Building a minibinder for an arginine-rich face of a Massilia ATPase

The surface covered by this binder is both greasy and strongly positive. Strands and helices of the target supply tryptophan, phenylalanine, leucine, valine and proline, while arginines and a lysine ring the same area. A good partner has to fill the greasy parts and answer the charge. The target is an AAA family ATPase from Massilia, and the sequence shown may be only one domain of it. The binder is a 64-residue minibinder made of short helices.

Every structure and every outcome here is computed, not measured, so real binding could turn out differently.

Target sequence: MTLVCLLGRHGSGKSTIGADLVPHGFQHTSVGVLRRLAKASQFPVDVPAALMMAMRRERAGSPMSALTAQKLVDHAAASPKAVLDGFPSSVEHLALLPAHTVFCVVWTPAKLRLQRLKHRSDTTKRVWTPGLHSEREATLPVLLWTLRRTRRCIFVSNSSTPRDAVIKMLEKLGAT
Starting design: MKKMTMKQFKEVLKLLDKMDGSTVESLFNNSDDKSMLKILKKKGKYYPDLVEEIEDIFEEFEEE

Folding the sequences together gives this model.
């Protein structure tokens, strides 16, 4: 069983990398997607209803509750290979993740991240507002500072293509 | 081993936003903060606009 958590700032390409891991046997769970679907009461057939109900009760702008986070981790851990995108989002979540969890930090220069966010807003009609995600951006340094010395972390640059980042990630996962 | 403060770590992360991916990856292969900062200083030669900021972080780390 392999569990990977993708970390990175908005616009780093985490969701694209998560999706590009699926052909390599990973079940990709995007917290952002699940939050939107739960709010719309659109429960995917491959996600436990109890998890979707718990997600629907979560407050916007707050870290995921421990009860919901446990259900999320249990869902991911049921797969032979899983990648979580958008979790953990606070230091308190780390205790819920198995010891063998690998944290993959996706790094993209700030200029490129802003270009990607602007393009996404133009094509998806999702509103991107500078500062709206500042709380999550503020917690990433704290998470990295903690994880770097306590858990297995892989640092992967996503400044060229997501395919290149996925190849690097798979190599580092295999190299152990 | 001497460790960076959270403040110092945040400043390093800001610098990494302006660096290429291979430099960023090599820095994070180090668990020792002094070694990481030495590599940052060495690689910083290729980023002349960042040299002063890198030196400030290194000096602050050595003082603590």
């Amino acid at each position: 069983m392999t569990l990977v958590c993708l970390l990175g700032r908005h616009g780093s390409g985490k969701s694209t990398i998560g999706a590009d891991l699926v052909p390599h046997g990973f079940q990709h769970t995007s917290v952002g997607v699940l939050r939107r679907l739960a709010k719309a009461s659109q429960f995917p057939v491959d996600v436990p209803a109890a998890l979707m109900m718990a997600m629907r009760r979560e407050r916007a702008g707050s870290p995921m509750s421990a009860l919901t986070a446990q259900k999320l981790v249990d869902h991911a851990a049921a797969s032979p290979k899983a990648v979580l995108d958008g979790f953990p989002s606070s230091v308190e979540h780390l205790a819920l993740l198995p010891a063998h969890t690998v944290f993959c930090v996706v790094w993209t220069p700030a200029k490129l991240r802003l270009q990607r966010l602007k393009h996404r807003s133009d094509t998806t009609k999702r509103v991107w507002t500078p500062g709206l995600h500042s709380e999550r951006e503020a917690t990433l340094p704290v998470l990295l500072w903690t994880l770097r010395r306590t858990r297995r972390c892989i640092f992967v640059s996503n400044s060229s293509t997501p395919r290149d980042a996925v190849i690097k990630m798979l190599e580092k996962l295999g190299a152990t | 081993m001497k460790k960076m403060t959270m403040k110092q770590f945040k400043e390093v992360l800001k610098l990494l936003d302006k660096m290429d991916g291979s430099t960023v990856e090599s820095l994070f292969n180090n668990s020792d903060d002094k070694s990481m900062l030495k590599i940052l200083k060495k690689k910083g030669k290729y980023y002349p606009d960042l040299v002063e900021e890198i030196e400030d972080i290194f000096e602050e780390f050595e003082e603590e």

In the starting model, the binder's helix 1 lays Met6, Phe9, Lys10, Leu13 and Leu16 along the target's Trp107, Pro141, Val142, Leu144, Trp145 and Arg148. Helix 2 brings Val24 and Phe28 to Trp107, Phe155 and Arg148. Acidic binder residues meet the positive charges: Asp17 pairs with Arg9 and Arg113, Glu25 with Lys168, and Asp33 with Arg148 and Arg149. Each variant below changes the working design, which is the best one so far, and substitutions carry forward only where the answer says so.

Q: Met36, on helix 3, lies at the edge of the interface near the target's Arg148. What does an aromatic ring do there, in M36F?

A: The variant is expected to be a weaker binder. Met36 has only slight contact with Arg148, and so does Phe36. Nearby, Asn29 gains contact with Phe155 and Ser31 gains a backbone hydrogen bond to Arg148, while Val24 lets go of Phe155. These mixed shifts don't clearly explain the result.

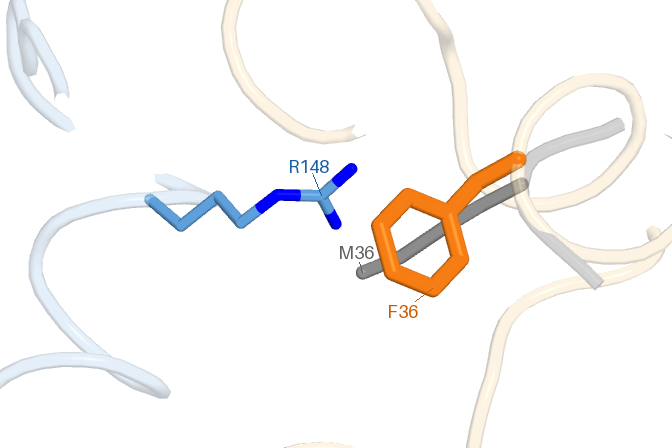
M36F on the binder, with the old side chain gray, the new one orange and the target's Arg148 blue. Only one of the repeated predictions is pictured each time, with dashes for its possible hydrogen bonds; the text counts only contacts that most of the models share.

Q: Lys10, on helix 1, rests against the target's Pro141. Would a purely greasy side chain suit the spot better, as in K10L?

A: K10L is expected to be a weaker binder. Leu10 still rests against Pro141, so that contact survives. Asn29 and Met36 gain contacts with Phe155 and Arg148, but Met4 loses its backbone hydrogen bond to Trp145, which may be part of the cost.

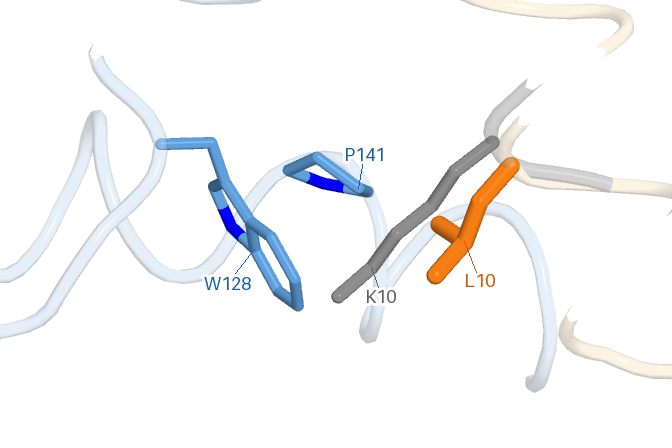
K10L beside the target's Trp128 and Pro141.

Q: What if Thr5, in the first loop, becomes proline and Glu25, on helix 2, becomes serine (T5P and E25S)?

A: This pair, too, is expected to be a weaker binder, and the model no longer places the binder confidently. Thr5 had only slight contact with Trp145. Glu25 did much more: it lay against Val156 and Ser157, bonded to the backbone of Ser157 and formed a salt bridge with Lys168. Serine has no charge to offer that lysine, a likely loss, though the two substitutions can't be separated.

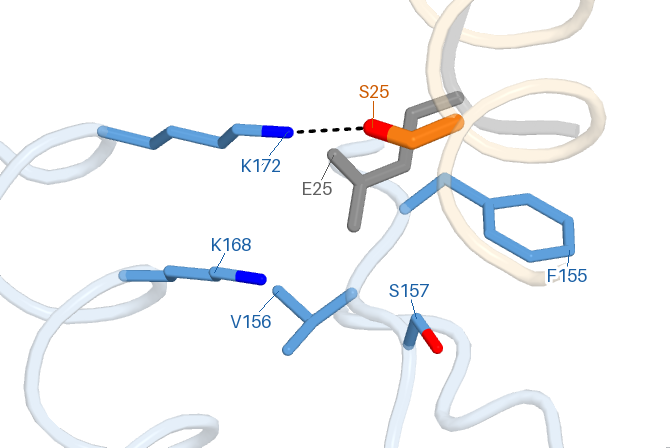
E25S with the target's Phe155, Val156, Ser157, Lys168 and Lys172.

Q: Leu13, in the middle of helix 1, sits on the target's Pro141. Can it be trimmed slightly, in L13V?

A: Trimming it is expected to give a weaker binder. Val13 still touches Pro141, but Lys10 loses its own contact there, Glu25 leaves Val156, and Asp33 drops its salt bridge with Arg149. Valine is smaller than leucine, so it may fill this greasy spot less well.

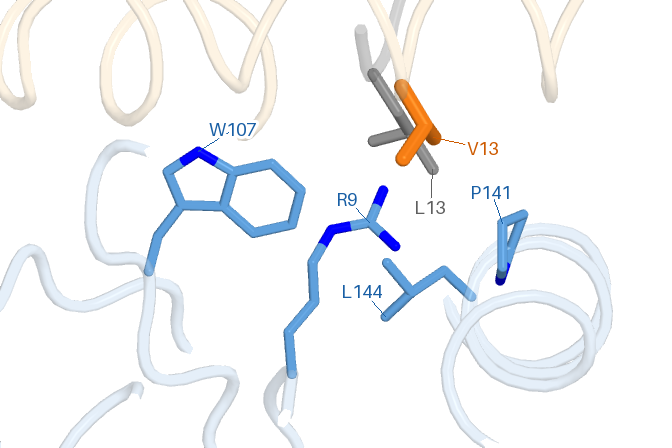
L13V with the target's Arg9, Trp107, Pro141 and Leu144.

Q: Three positions change together next: Phe9 on helix 1, Met19 in a loop and Asp33 on helix 3, as F9M, M19N and D33N. Does the interface tolerate it?

A: The variant is expected to be a far weaker binder, with no confidently placed interface. Phe9 had covered Leu144, Trp145 and Arg148, and Asp33 had paired with Arg148 and Arg149; Met19 had no steady contact. Asparagine is neutral, so losing the salt bridges is a plausible factor, but the blame can't be divided among the three.

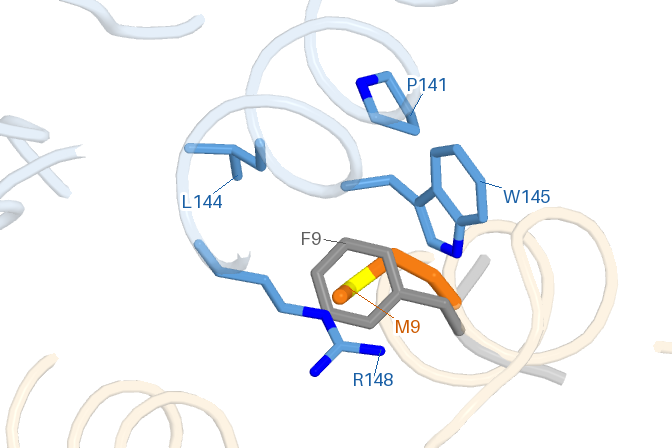
F9M with the target's Pro141, Leu144, Trp145 and Arg148.

Q: Lys3, in the first loop, lies against the target's Arg149 despite their like charges. What happens when K3Y is joined by F28Q on helix 2?

A: The pair is expected to bind about as well as the working design, which stays unchanged. Tyr3 keeps the contact with Arg149 without the like charge. Gln28, however, only grazes Phe155 and Lys172, where Phe28 had lain against Arg148 and Phe155, and Glu25 loses Val156. Relief at one position may offset lost packing at the other.

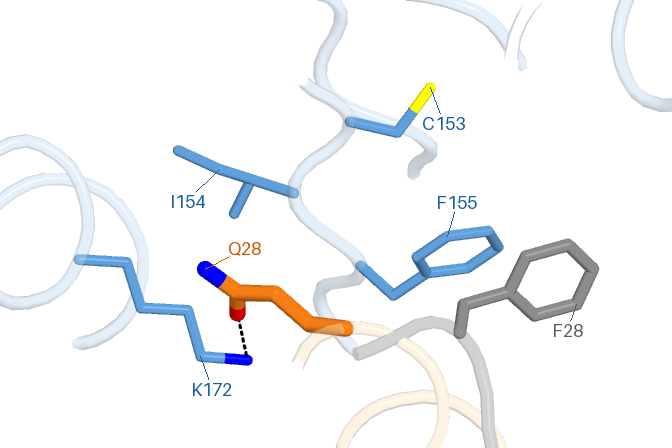
F28Q near the target's Cys153, Ile154, Phe155 and Lys172, with the old binder laid onto the new pose.

Q: Met6, on helix 1, faces the target's Val142 and Trp145. How does leucine compare, in M6L?

A: M6L is expected to be a stronger binder, and it carries forward. Leu6 touches the same two residues as Met6 did. Both side chains are greasy, which suits this patch, but the contact list doesn't show why leucine should do better.

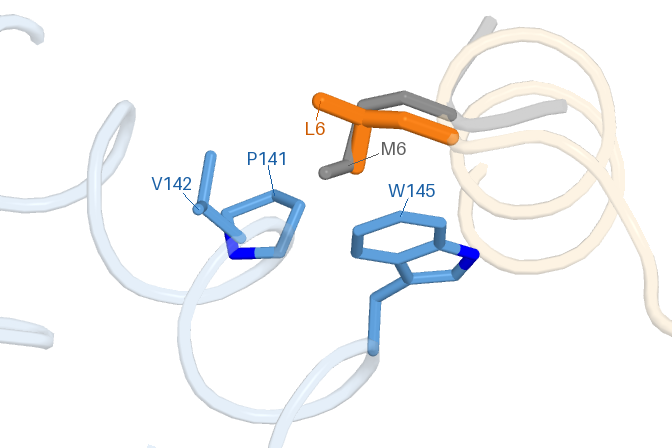
M6L with the target's Pro141, Val142 and Trp145.

Q: With Leu6 in place, can three loop positions take large aromatic side chains, in T5F, N30W and D32Y?

A: The variant is expected to be a far weaker binder, and its pose is not confident. The original residues made only slight contacts, Thr5 with Trp145 and both Asn30 and Asp32 with Arg148. Big rings may not fit at these loop positions, and D32Y also removes a negative charge near arginines. Which substitution does the harm is unknown.

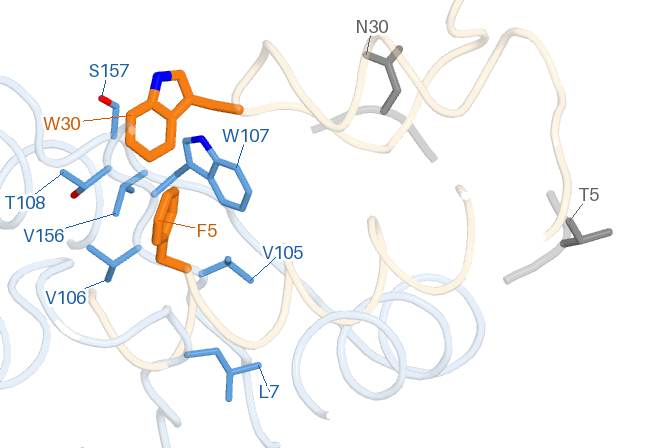
N30W and T5F, laid onto the earlier design's pose, near the target's Leu7, Val105, Val106, Trp107, Thr108, Val156 and Ser157.

Q: What does a combination of K3L in the first loop, D17E on helix 1 and F28W on helix 2 bring?

A: No real change is expected in binding strength, so none of the three is kept. Leu3 still rests on Arg149. Glu17 pairs with both Arg9 and Arg113, where Asp17 in the working design pairs with Arg113 alone. Trp28 adds Val105, Leu144 and Cys153 to the contacts with Arg148 and Phe155, and Glu25 gains Phe155. Against this, Met4 loses a backbone hydrogen bond to Arg149. The contacts look richer, yet they don't explain the flat result.

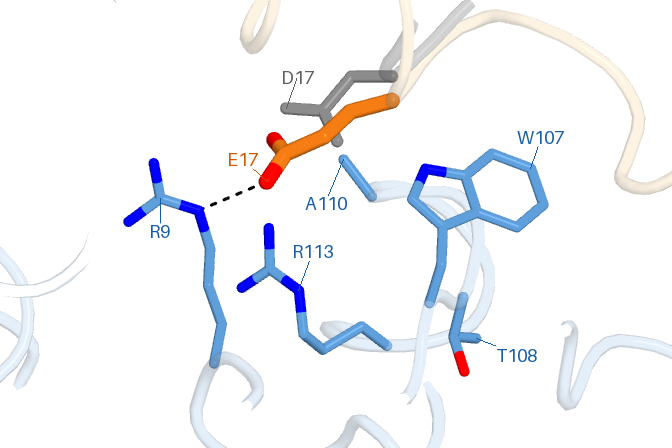
D17E with the target's Arg9, Trp107, Thr108, Ala110 and Arg113.

Q: Asp17 on helix 1 can also become proline. How does D17P fare alongside G21A and F28Y, both on helix 2?

A: This is expected to be a far weaker binder, with no trustworthy pose. Asp17 had touched Ala110 and paired with Arg113, Gly21 had grazed Ser157, and Phe28 had covered Arg148 and Phe155. Proline carries no charge for the arginine and tends to disrupt helices, so it is a natural suspect, though not an isolated one.

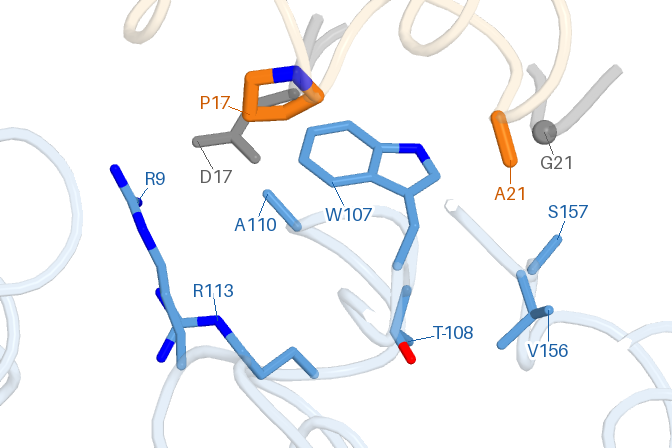
D17P and G21A with the target's Arg9, Trp107, Thr108, Ala110, Arg113, Val156 and Ser157.

Q: Do positions far from the target matter? E52G and F58V both sit on helix 4.

A: The variant is expected to bind about equally well, and the working design stays as it was. Neither position has steady contact with the target before or after, which fits the unchanged outcome.

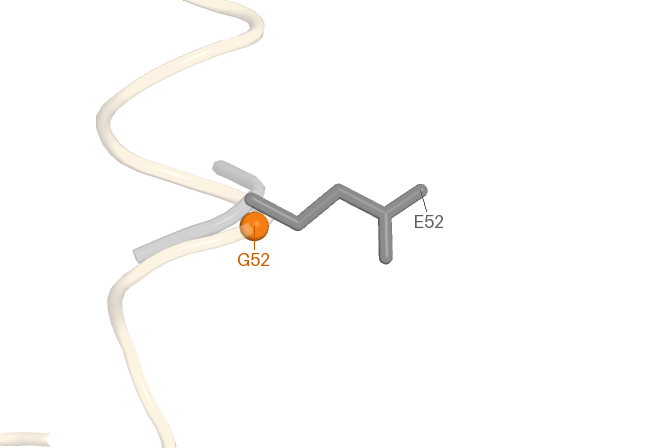
E52G on helix 4, with no target residue close enough to be drawn.

Q: Around the target's Trp107, what follows from reshaping the greasy contacts with L16M on helix 1 and V24A on helix 2, plus L27I, also on helix 2?

A: Together these are expected to make a stronger binder, and all three carry forward. Leu16 and Val24 had each touched Trp107; Met16 and Ala24 now reach both Trp107 and Phe155. Glu25 gains Phe155 but gives up its bond to the backbone of Ser157, and Met4 loses its backbone hydrogen bond to Arg149. Position 27 has no steady contact. Closer greasy packing may explain the gain, with no way to rank the three.

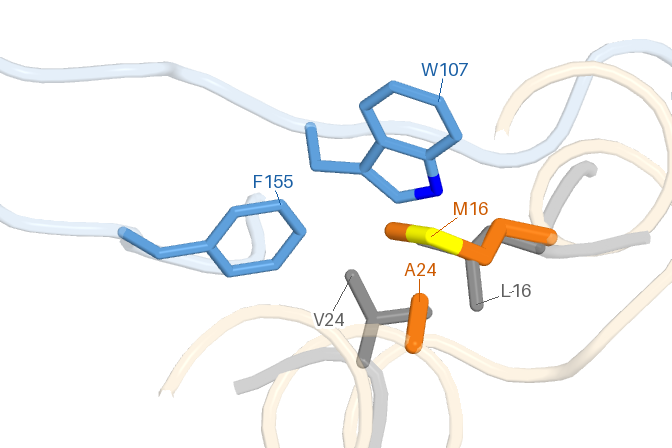
V24A and L16M with the target's Trp107 and Phe155.

Q: Glu25 now touches Phe155 and pairs with Lys168 and Lys172. Can it be shortened to aspartate, in E25D, while Lys3 in the loop becomes glycine, in K3G?

A: The pair is expected to be a far weaker binder. Asp25 keeps only the salt bridge with Lys168, and Gly3 loses contact with Arg149. Asp17 also drops Arg9, and Asp33 drops Arg149. Aspartate has the same charge as glutamate but a shorter reach, which may matter here, although K3G shares the uncertainty.

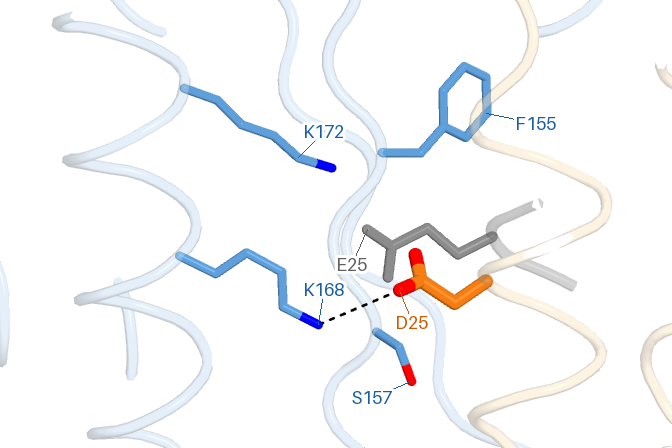
E25D with the target's Phe155, Ser157, Lys168 and Lys172.

Q: What if two greasy side chains turn polar, Leu13 on helix 1 and Met36 on helix 3, through L13S and M36Q?

A: A far weaker binder is expected. Leu13 had covered Trp107 and Pro141, and Ser13 touches neither; Met36's slight contact with Arg148 also goes. Phe9 picks up Pro141, but Lys10 leaves it, Ala24 leaves Phe155, and Asp17 loses a backbone-to-backbone hydrogen bond with Ala110. Small, polar serine is a poor match for a greasy patch, a likely though not isolated cause.

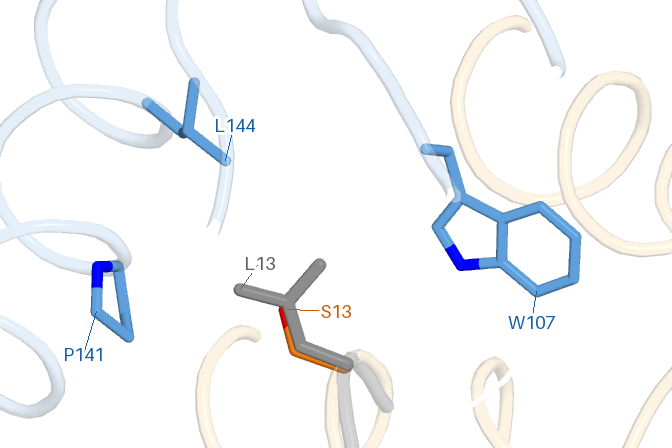
L13S with the target's Trp107, Pro141 and Leu144.

Q: Tryptophan returns at position 28 on helix 2, this time with a smaller loop residue. What do F28W and N30A do together?

A: They are expected to give a stronger binder, and both carry forward. Phe28 touched Arg148 and Phe155; Trp28 covers those and adds Val105 and Leu144. Position 30 keeps a backbone hydrogen bond, which moves from Arg148 to Arg149, and Met36 now lies against Arg148. The larger aromatic surface is a reasonable explanation, but N30A may contribute too.

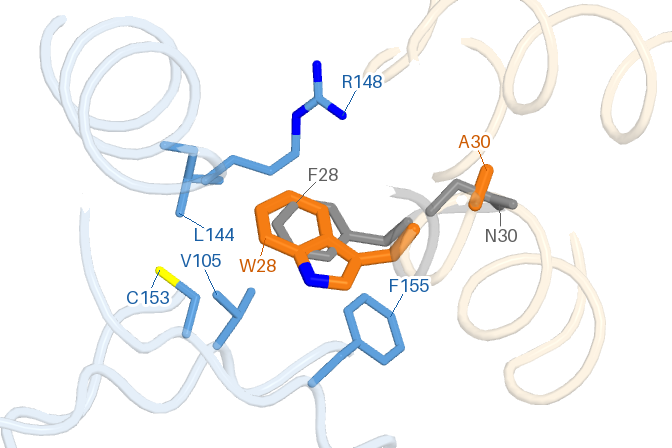
F28W and N30A with the target's Val105, Leu144, Arg148, Cys153 and Phe155.

Q: Met36 now has a firmer hold on Arg148. Does M36F fare differently in this setting, beside K3L in the first loop and K14Q on helix 1?

A: The variant is expected to be a far weaker binder. Phe36 still lies against Arg148, positions 3 and 14 have no steady contact before or after, and Glu25 even gains a salt bridge with Lys168. Nothing in these contacts accounts for so large a drop.

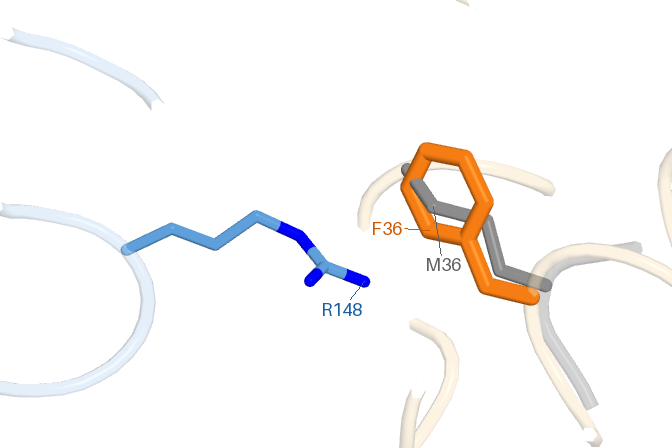
M36F with the target's Arg148.

Q: And M36F with D32N, in the loop just before helix 3?

A: This is expected to be a weaker binder as well. Asn32 moves from grazing Arg149 to resting on Arg148, and Asn29 and Ser31 gain hydrogen bonds to Arg148. But Phe36 loses its contact, Phe9 leaves Arg148, and Asp33 loses its salt bridges with both Arg148 and Arg149. Removing a negative charge beside two arginines may contribute.

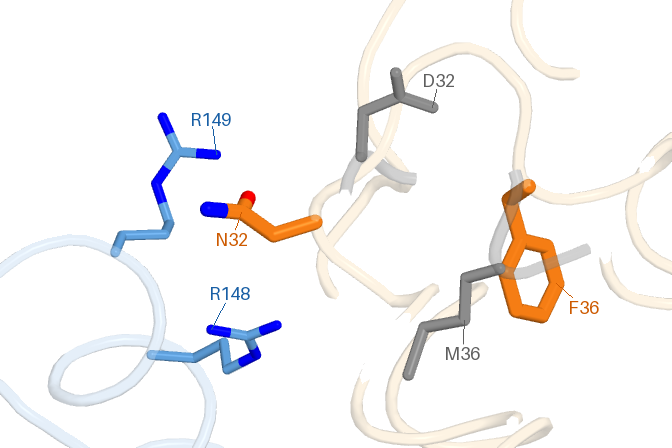
D32N and M36F with the target's Arg148 and Arg149.

The best design overall is therefore the one carrying M6L, L16M, V24A, L27I, F28W and N30A. It is expected to be a much stronger binder than the starting design, and its interface is predicted with confidence.

Final design: MKKMTLKQFKEVLKLMDKMDGSTAESIWNASDDKSMLKILKKKGKYYPDLVEEIEDIFEEFEEE

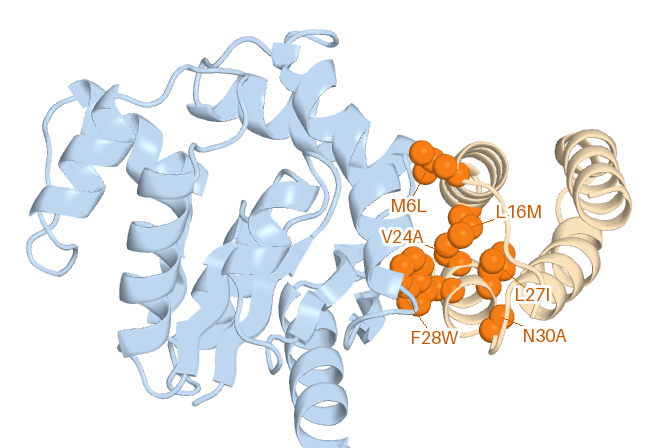
The whole final complex, with the target pale blue, the binder pale orange and the side chains that differ from the start shown as orange spheres.

What does this target want from a binder? The predictions favor greasy side chains along helix 1: leucine at 6 against Val142 and Trp145, phenylalanine at 9 against Leu144, Trp145 and Arg148, and leucine at 13 against Pro141 and Leu144. Position 13 has the clearest warning, since valine alone is expected to weaken binding. Lysine at 10 is also favored over leucine. Methionine at 16 and alanine at 24 suit Trp107 and Phe155 as a set, and tryptophan at 28 spreads over Val105, Leu144, Arg148 and Phe155, though its benefit appears only alongside N30A.

Around that core, acids should face the positive charges: Asp17 toward Arg9 and Arg113, Glu25 toward Lys172, and Asp33 toward Arg148 and Arg149. Variants that remove or shorten these acids are all expected to be weaker, but always in combination with other changes; lengthening Asp17 to glutamate looks neutral in its group. Methionine at 36 is best left alone, because every variant that replaces it is expected to be weaker, including M36F by itself. Large aromatics in the loops and proline in helix 1 are risks to avoid, on evidence that remains shared among several substitutions. Position 3 stays unsettled, and helix 4, where tested, seems to matter little for contact.